The target is the replicative DNA helicase from Vibrio: MATETMMKRKRSRLPPHSLEAEVNLLSGLLYNQTAWPELSSQLHRTLFYGQLHREVFDALAALFTFHREVSFQMLSDELRKRDADAQYYQLQELERYQINAASVTRYAEIVIERYQQREAWFAEHEGY

The starting antibody Fv, numbered sequentially along each of its heavy and light chains: VH: QVQLVQSGAEVKKPGASVKVSCKASGYTFTEYDINWMRQAPGQGLEWMGWIDPEDGETTYADKFQGRVTFTLDTSISTAYMELSRLRSDDTAVYYCARFGGTEEGDAFAYWGQGTLVTVSS VL: DVVMTQSPLSLPVTLGQPASISCRSSQSLLDDNYDTQLHWYLQKPGQSPQLLIYLKSMRFSGVPDRFSGSGSGTDFTLKISRVEAEDVGVYYCMQNVDDPATFGQGTKLEIK

The two are predicted to dock like this:
Amino acid sequence: MATETMMKRKRSRLPPHSLEAEVNLLSGLLYNQTAWPELSSQLHRTLFYGQLHREVFDALAALFTFHREVSFQMLSDELRKRDADAQYYQLQELERYQINAASVTRYAEIVIERYQQREAWFAEHEGY
Amino acid sequence: QVQLVQSGAEVKKPGASVKVSCKASGYTFTEYDINWMRQAPGQGLEWMGWIDPEDGETTYADKFQGRVTFTLDTSISTAYMELSRLRSDDTAVYYCARFGGTEEGDAFAYWGQGTLVTVSS
Amino acid sequence: DVVMTQSPLSLPVTLGQPASISCRSSQSLLDDNYDTQLHWYLQKPGQSPQLLIYLKSMRFSGVPDRFSGSGSGTDFTLKISRVEAEDVGVYYCMQNVDDPATFGQGTKLEIK
Repeated sequence: MATETMMKRKRSRLPPHSLEAEVNLLSGLLYNQTAWPELSSQLHRTLFYGQLHREVFDALAALFTFHREVSFQMLSDELRKRDADAQYYQLQELERYQINAASVTRYAEIVIERYQQREAWFAEHEGY
Repeated sequence: QVQLVQSGAEVKKPGASVKVSCKASGYTFTEYDINWMRQAPGQGLEWMGWIDPEDGETTYADKFQGRVTFTLDTSISTAYMELSRLRSDDTAVYYCARFGGTEEGDAFAYWGQGTLVTVSS
Repeated sequence: DVVMTQSPLSLPVTLGQPASISCRSSQSLLDDNYDTQLHWYLQKPGQSPQLLIYLKSMRFSGVPDRFSGSGSGTDFTLKISRVEAEDVGVYYCMQNVDDPATFGQGTKLEIK
């Protein structure tokens, strides 16, 4: 299969994905943490198209296994352990997003739907 | 580190052609489109089109269709923009640019230093 | 073509004060993937444009946190919480939802 860094072309030629929905979902999980037990059974790292978003999800999932509350600092520390090459400017944006608790489920639905469309896209574009 | 380095300034007469080069380094050249923009003196930015280095597919903005040609030399990771039948209002700085990584959407994250093309009688 | 309209076109600001730049598009910039293809660039004097904000609100690598983007529908805003001398230049919004990619007219930020 094509690598995660797939050739970067105009979006009409890339597999389906929503970067905004991925960021908003991750921010929503961090800042509305009661959503985690409600959504976690539906979420897995491959739902995320962004490689950094996959790392953030893995870090959140690991931290929620052992902590009732996860702070931004805890997430930042966990990511530092996992990915020394990462640009964490997207992580800094999590603190600045307007978090809408009612929206977390909506963003999860978008991310899942984009993933399902992406799987169908790969099935139609063999060799990618 | 991604870099786009362009050829030097050009002075041309009306009716001539100009060919601007854009040499890429720091990434796999065939993985990203090269986009071209221009900026007339004291004016804003104008998109001219793109070329896909993997297969040579191009798109040209309607304004430039028939006068601009994008080409490649993948052996030296270089893209070219040729603009023909030059007019004085083609005087501008010409830029090549590349998209950022997958997380940056369709934003132009990396730009060449620009090439001034002056068209004068 | 999508028309991008910026205001103000000239923005003199006292050092250390906030600045705000508006950008309006002639149509929605939401693409089929639910991403808002609205991006902000700064062109410092004598330099190439540099990316500041992508996808409406996300800061590009190395961009100071005093820069922020927001908006909805067709109305977008770039804010600088405290203007510094290095922020002088022309700011452009750009859409890339449809070809051709189009830019606003630019907003020239100057220190009073």

All structures and changes in binding here are computed predictions, not laboratory measurements.

What happens when the starting design takes heavy W50D/G100W?

Result: The pair is predicted to destabilize the complex. Heavy Trp50 originally rests against target Arg13, and heavy Gly100 just grazes target Lys8. The variant cannot be placed reliably, so lost aromatic packing and crowding by the new tryptophan are only possible causes.

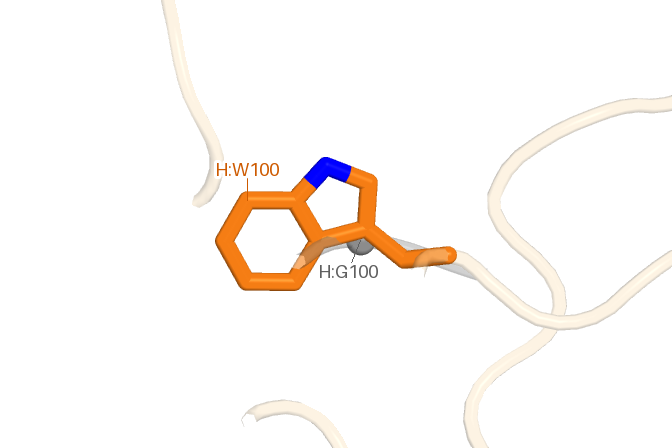
Heavy G100W, with the old residue gray and the new one orange; target residues, blue in other close-ups, are too distant to appear. Only one of the repeated predictions is pictured each time, with dashes for its possible hydrogen bonds; the text counts only contacts that most of the models share.

How does the starting design respond to light N33D/T36W?

Result: A large predicted loss. Before the swaps, light Asn33 hydrogen-bonds to target His17, Ser18 and Arg114, and light Thr36 to target Glu20. Tryptophan lacks threonine's hydroxyl and may be too bulky here, but there is no dependable model of the new contacts.

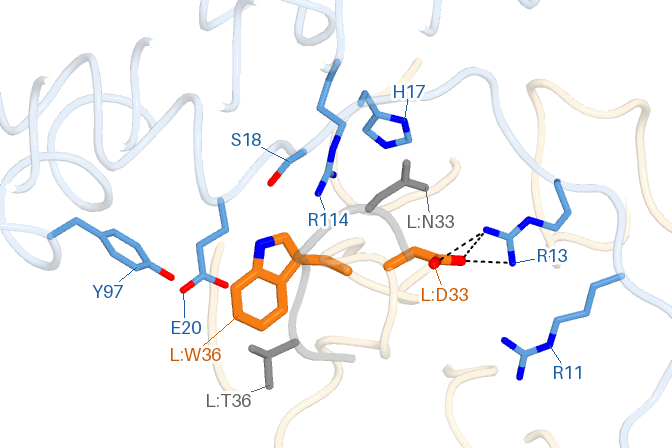
Light N33D/T36W, with target residues including His17, Ser18, Glu20 and Arg114.

What does removing a methyl group through heavy T102S do?

Result: It is predicted to stabilize the complex greatly, and this variant becomes the running best. In CDR-H3, heavy Thr102 lies against target Tyr49. Serine keeps that contact, reaches target Leu14 and hydrogen-bonds through its backbone to target His17. The antibody shifts as well, suggesting that the smaller side chain lets the loop settle differently.

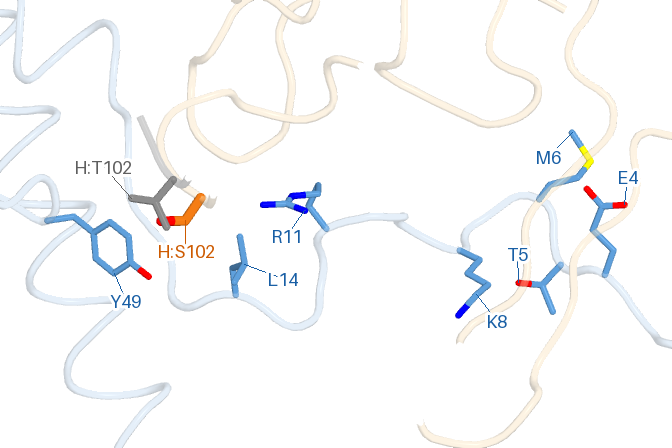
Heavy T102S, with target residues including Lys8, Arg11, Leu14 and Tyr49.

With that serine in place, what comes of heavy F99I/light D35N?

Result: A predicted gain, and both swaps are carried forward. Heavy Phe99 touches target Lys10 and Arg11, whereas isoleucine meets target Leu14. Light Asn35 keeps aspartate's hydrogen bonds to target Ser18, Leu19 and Glu20, adds the backbone of His17, and removes a negative charge beside Glu20.

The pose moves again: heavy Asp55 and Glu57 replace heavy Asp33 as salt-bridge partners of target Arg13, and heavy Ser102 gives up its newer contacts. Relief of charge repulsion plausibly helps, but neither swap can be credited alone.

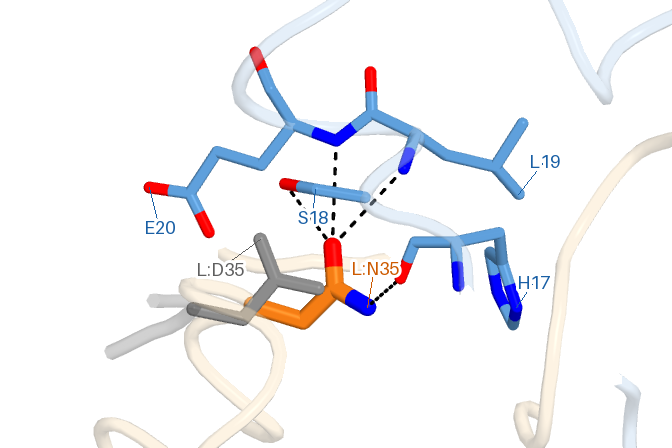
Light D35N beside target His17, Ser18, Leu19 and Glu20.

Where does light N33T/V97E take the design?

Result: The complex is predicted to be much less stable. Light Asn33 contacts target His17, Ser18 and Arg114, while light Val97 only brushes target Arg9 and Lys10. Threonine may be too short to stand in for asparagine, though the variant's placement is too uncertain to tell.

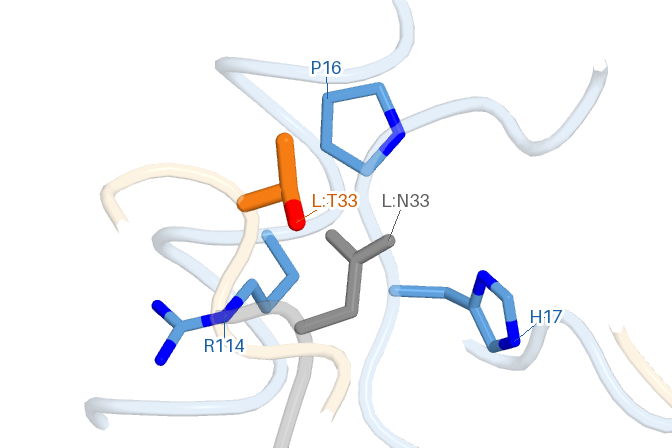
Light N33T with target Pro16, His17 and Arg114.

What about a pair of isoleucines, heavy D55I/light S57I?

Result: Together they give a predicted loss. Light Ser57 hardly reaches target Leu94, while isoleucine lies against target Glu20, Val23 and Tyr97. Heavy Ile55, however, cannot keep aspartate's salt bridge to target Arg13, and in the shifted pose heavy Trp50, Asp52 and Glu57 stop packing against that arginine. These losses may outweigh the additions, even with a new bridge from heavy Glu54.

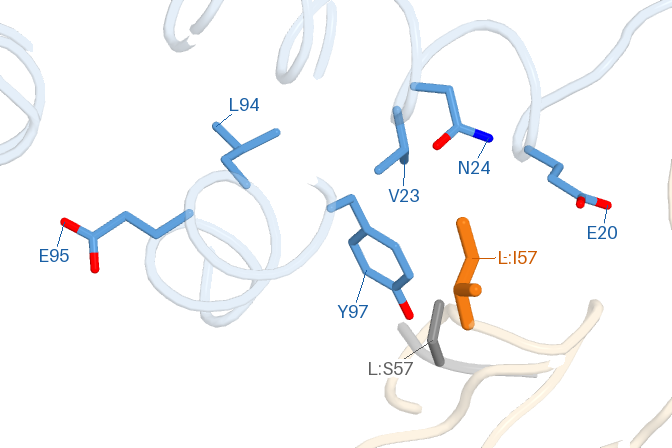
Light S57I, with target residues including Glu20, Val23, Leu94 and Tyr97.

How does heavy E57M/light S57N compare with the running best?

Result: This pair is predicted to stabilize the complex and joins the running best. Heavy Met57 gives up glutamate's salt bridge but still lies along target Arg13. Light Asn57, longer than serine, touches and hydrogen-bonds to target Tyr97. Light Tyr34 also gains packing with target Glu20, Ala21 and Tyr107. The added contacts may repay the lost bridge, although each swap's share is unknown.

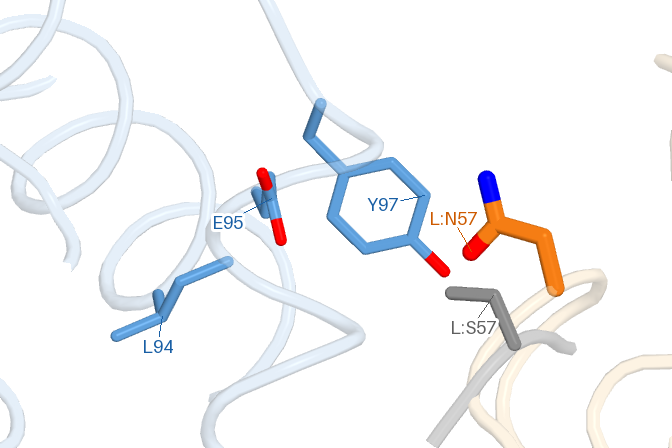
Light S57N near target Leu94, Glu95 and Tyr97.

What follows from adding heavy I99V/light N33D?

Result: The predicted loss is large. Valine, shorter than heavy Ile99, no longer reaches target Leu14. Light Asp33 makes a salt bridge with target Arg114 where asparagine made a hydrogen bond, yet light Tyr34 loses its packing with target Glu20 and Ala21, and heavy Met57 leaves target Arg13. The charge pair apparently cannot offset the thinner packing.

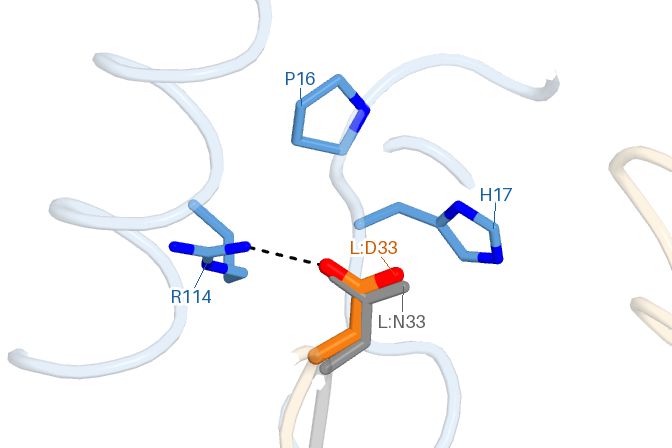
Light N33D with target Pro16, His17 and Arg114.

And if the swaps are light Y34F/N35D?

Result: They are predicted to destabilize the complex sharply. Light Tyr34 sits against target Glu20, Ala21, Tyr107 and Ile110, but phenylalanine retains only Ile110. Light Asp35 loses the hydrogen bond to the target's His17 backbone and returns a negative charge to the vicinity of Glu20. The missing hydroxyl, the repulsion or both could be responsible.

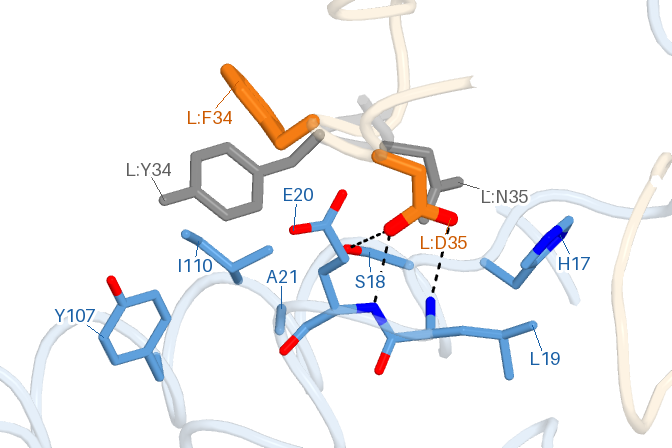
Light Y34F/N35D, with target His17 through Ala21, Tyr107 and Ile110.

What is the effect of light M58L?

Result: Predicted stability is essentially unchanged, and methionine stays. Light Met58 touches target Glu20 and Val23; leucine keeps only Val23, and light Asn57 loses its hold on target Tyr97. Either hydrophobic side chain seems adequate, and the Tyr97 contact may be dispensable.

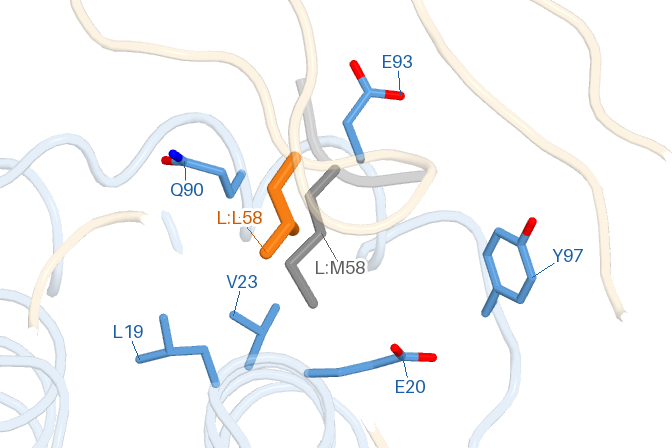
Light M58L, with target residues including Leu19, Glu20, Val23 and Tyr97.

How does light Y34L/N35T fare?

Result: It brings a large predicted loss. Light Tyr34 supplies aromatic packing, and light Asn35 hydrogen-bonds along target His17 through Glu20. No trustworthy arrangement emerges for the variant, but leucine and threonine probably cannot reproduce the reach of the ring and the bonding of the amide.

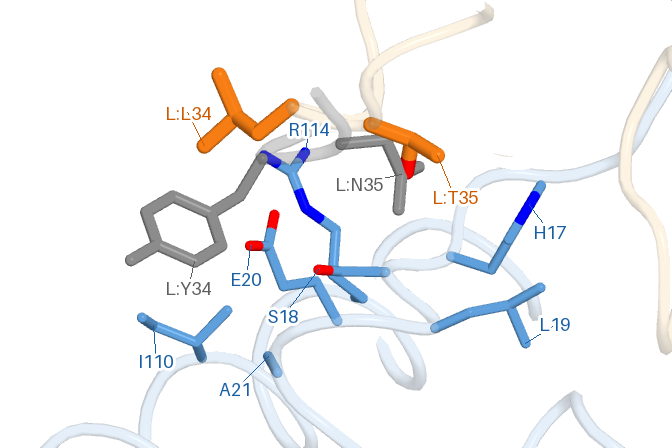
Light Y34L/N35T, with target His17 through Ala21, Ile110 and Arg114.

What if heavy S102F puts an aromatic ring in CDR-H3?

Result: The swap is predicted to destabilize the complex severely. Like serine, phenylalanine contacts target Tyr49, gaining no new partner. Elsewhere, light Tyr34 loses target Ala21 and Tyr107, and light Asp99 loses its packing with target Arg11. Since serine also outperforms threonine, bulk here probably disturbs how the rest of the antibody sits.

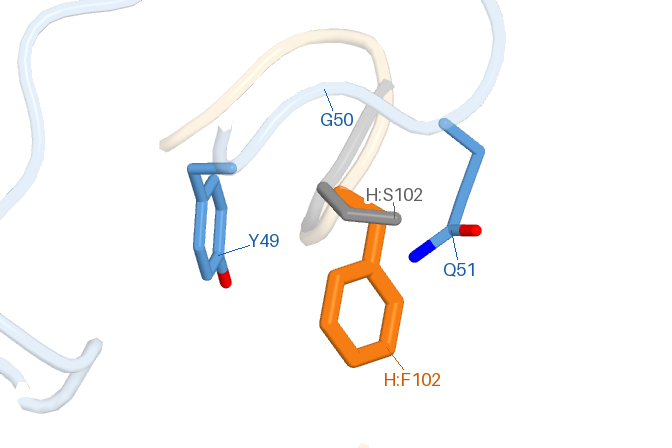
Heavy S102F beside target Tyr49, Gly50 and Gln51.

What does light Y34D do on its own?

Result: A predicted loss. Aspartate keeps the backbone hydrogen bond to target Ser18 and forms a salt bridge with target Arg114, but forfeits tyrosine's packing against target Glu20, Ala21, Tyr107 and Ile110. This single swap suggests that covering the helical patch is worth more than pairing with the nearby charge.

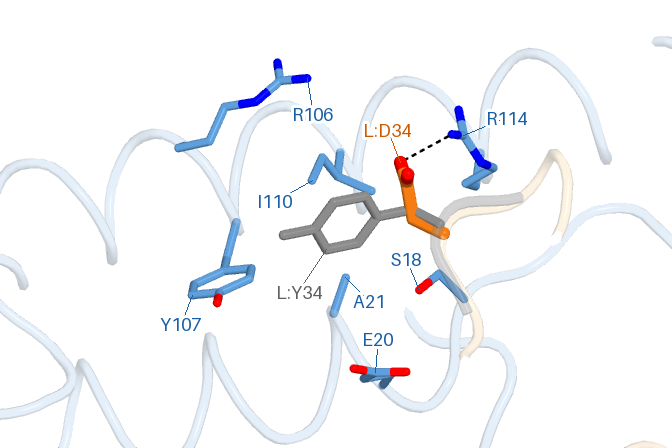
Light Y34D, with target residues including Ser18, Ala21, Tyr107, Ile110 and Arg114.

How do the serines of heavy G101S/light D99S affect the complex?

Result: They are predicted to destabilize it greatly. Heavy Gly101 only skims target Leu14, Leu19 and Tyr49, while light Asp99 forms a salt bridge with target Arg11. Neither serine holds a consistent contact. The pose shifts, and target Arg13 loses heavy Trp50, Asp55 and Met57 while gaining a bridge to heavy Asp33. Losing either the charge or glycine's flexibility could explain the outcome.

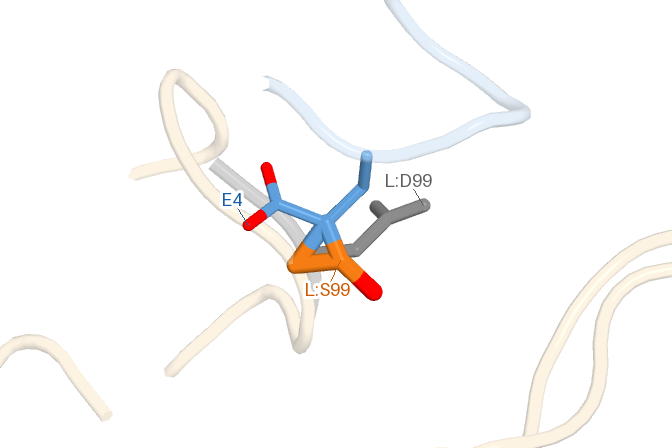
Light D99S, with the earlier antibody overlaid on the new pose and target Glu4 drawn.

The best design overall carries heavy E57M/F99I/T102S and light D35N/S57N, a large predicted gain over the start with a confidently modelled interface: VH: QVQLVQSGAEVKKPGASVKVSCKASGYTFTEYDINWMRQAPGQGLEWMGWIDPEDGMTTYADKFQGRVTFTLDTSISTAYMELSRLRSDDTAVYYCARIGGSEEGDAFAYWGQGTLVTVSS VL: DVVMTQSPLSLPVTLGQPASISCRSSQSLLDDNYNTQLHWYLQKPGQSPQLLIYLKNMRFSGVPDRFSGSGSGTDFTLKISRVEAEDVGVYYCMQNVDDPATFGQGTKLEIK

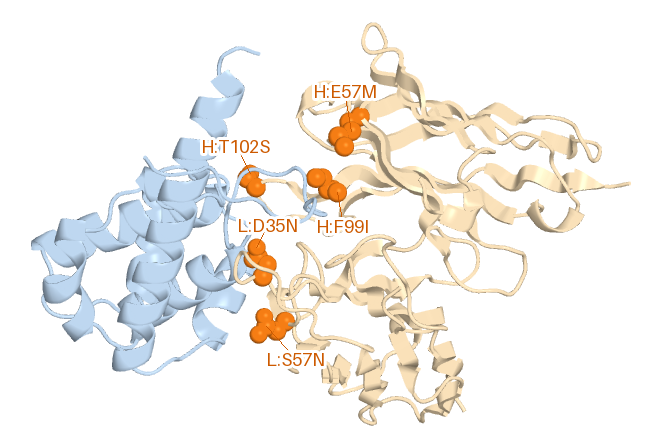
The whole final complex, with the target pale blue, the antibody pale orange and side chains that differ from the start as orange spheres.

What, then, does this target want from a binder? In CDR-L1, the predictions favor neutral hydrogen bonders around an aromatic ring: light Asn33 at target Arg114, light Asn35 and Thr36 along target His17 through Glu20, and light Tyr34 against target Ala21, Tyr107 and Ile110. In CDR-H3, they favor a small heavy Ser102 by target Tyr49 and, on the evidence of paired swaps, a hydrophobic heavy Ile99 that reaches target Leu14.

The favored design also matches charges. Heavy Asp52 and Asp55 pair with target Arg13, flanked by heavy Trp50 and Met57, and light Asp99 pairs with target Arg11. Light Lys56 and Arg59, both untested, meet target Glu20 and Glu93, while light position 58 accepts methionine or leucine against target Val23. The predictions argue against bulk at heavy 102 and against replacing light Tyr34. Less directly, they disfavor aspartate at light 33 or 35 and stripping away the partners of target Arg11 and Arg13.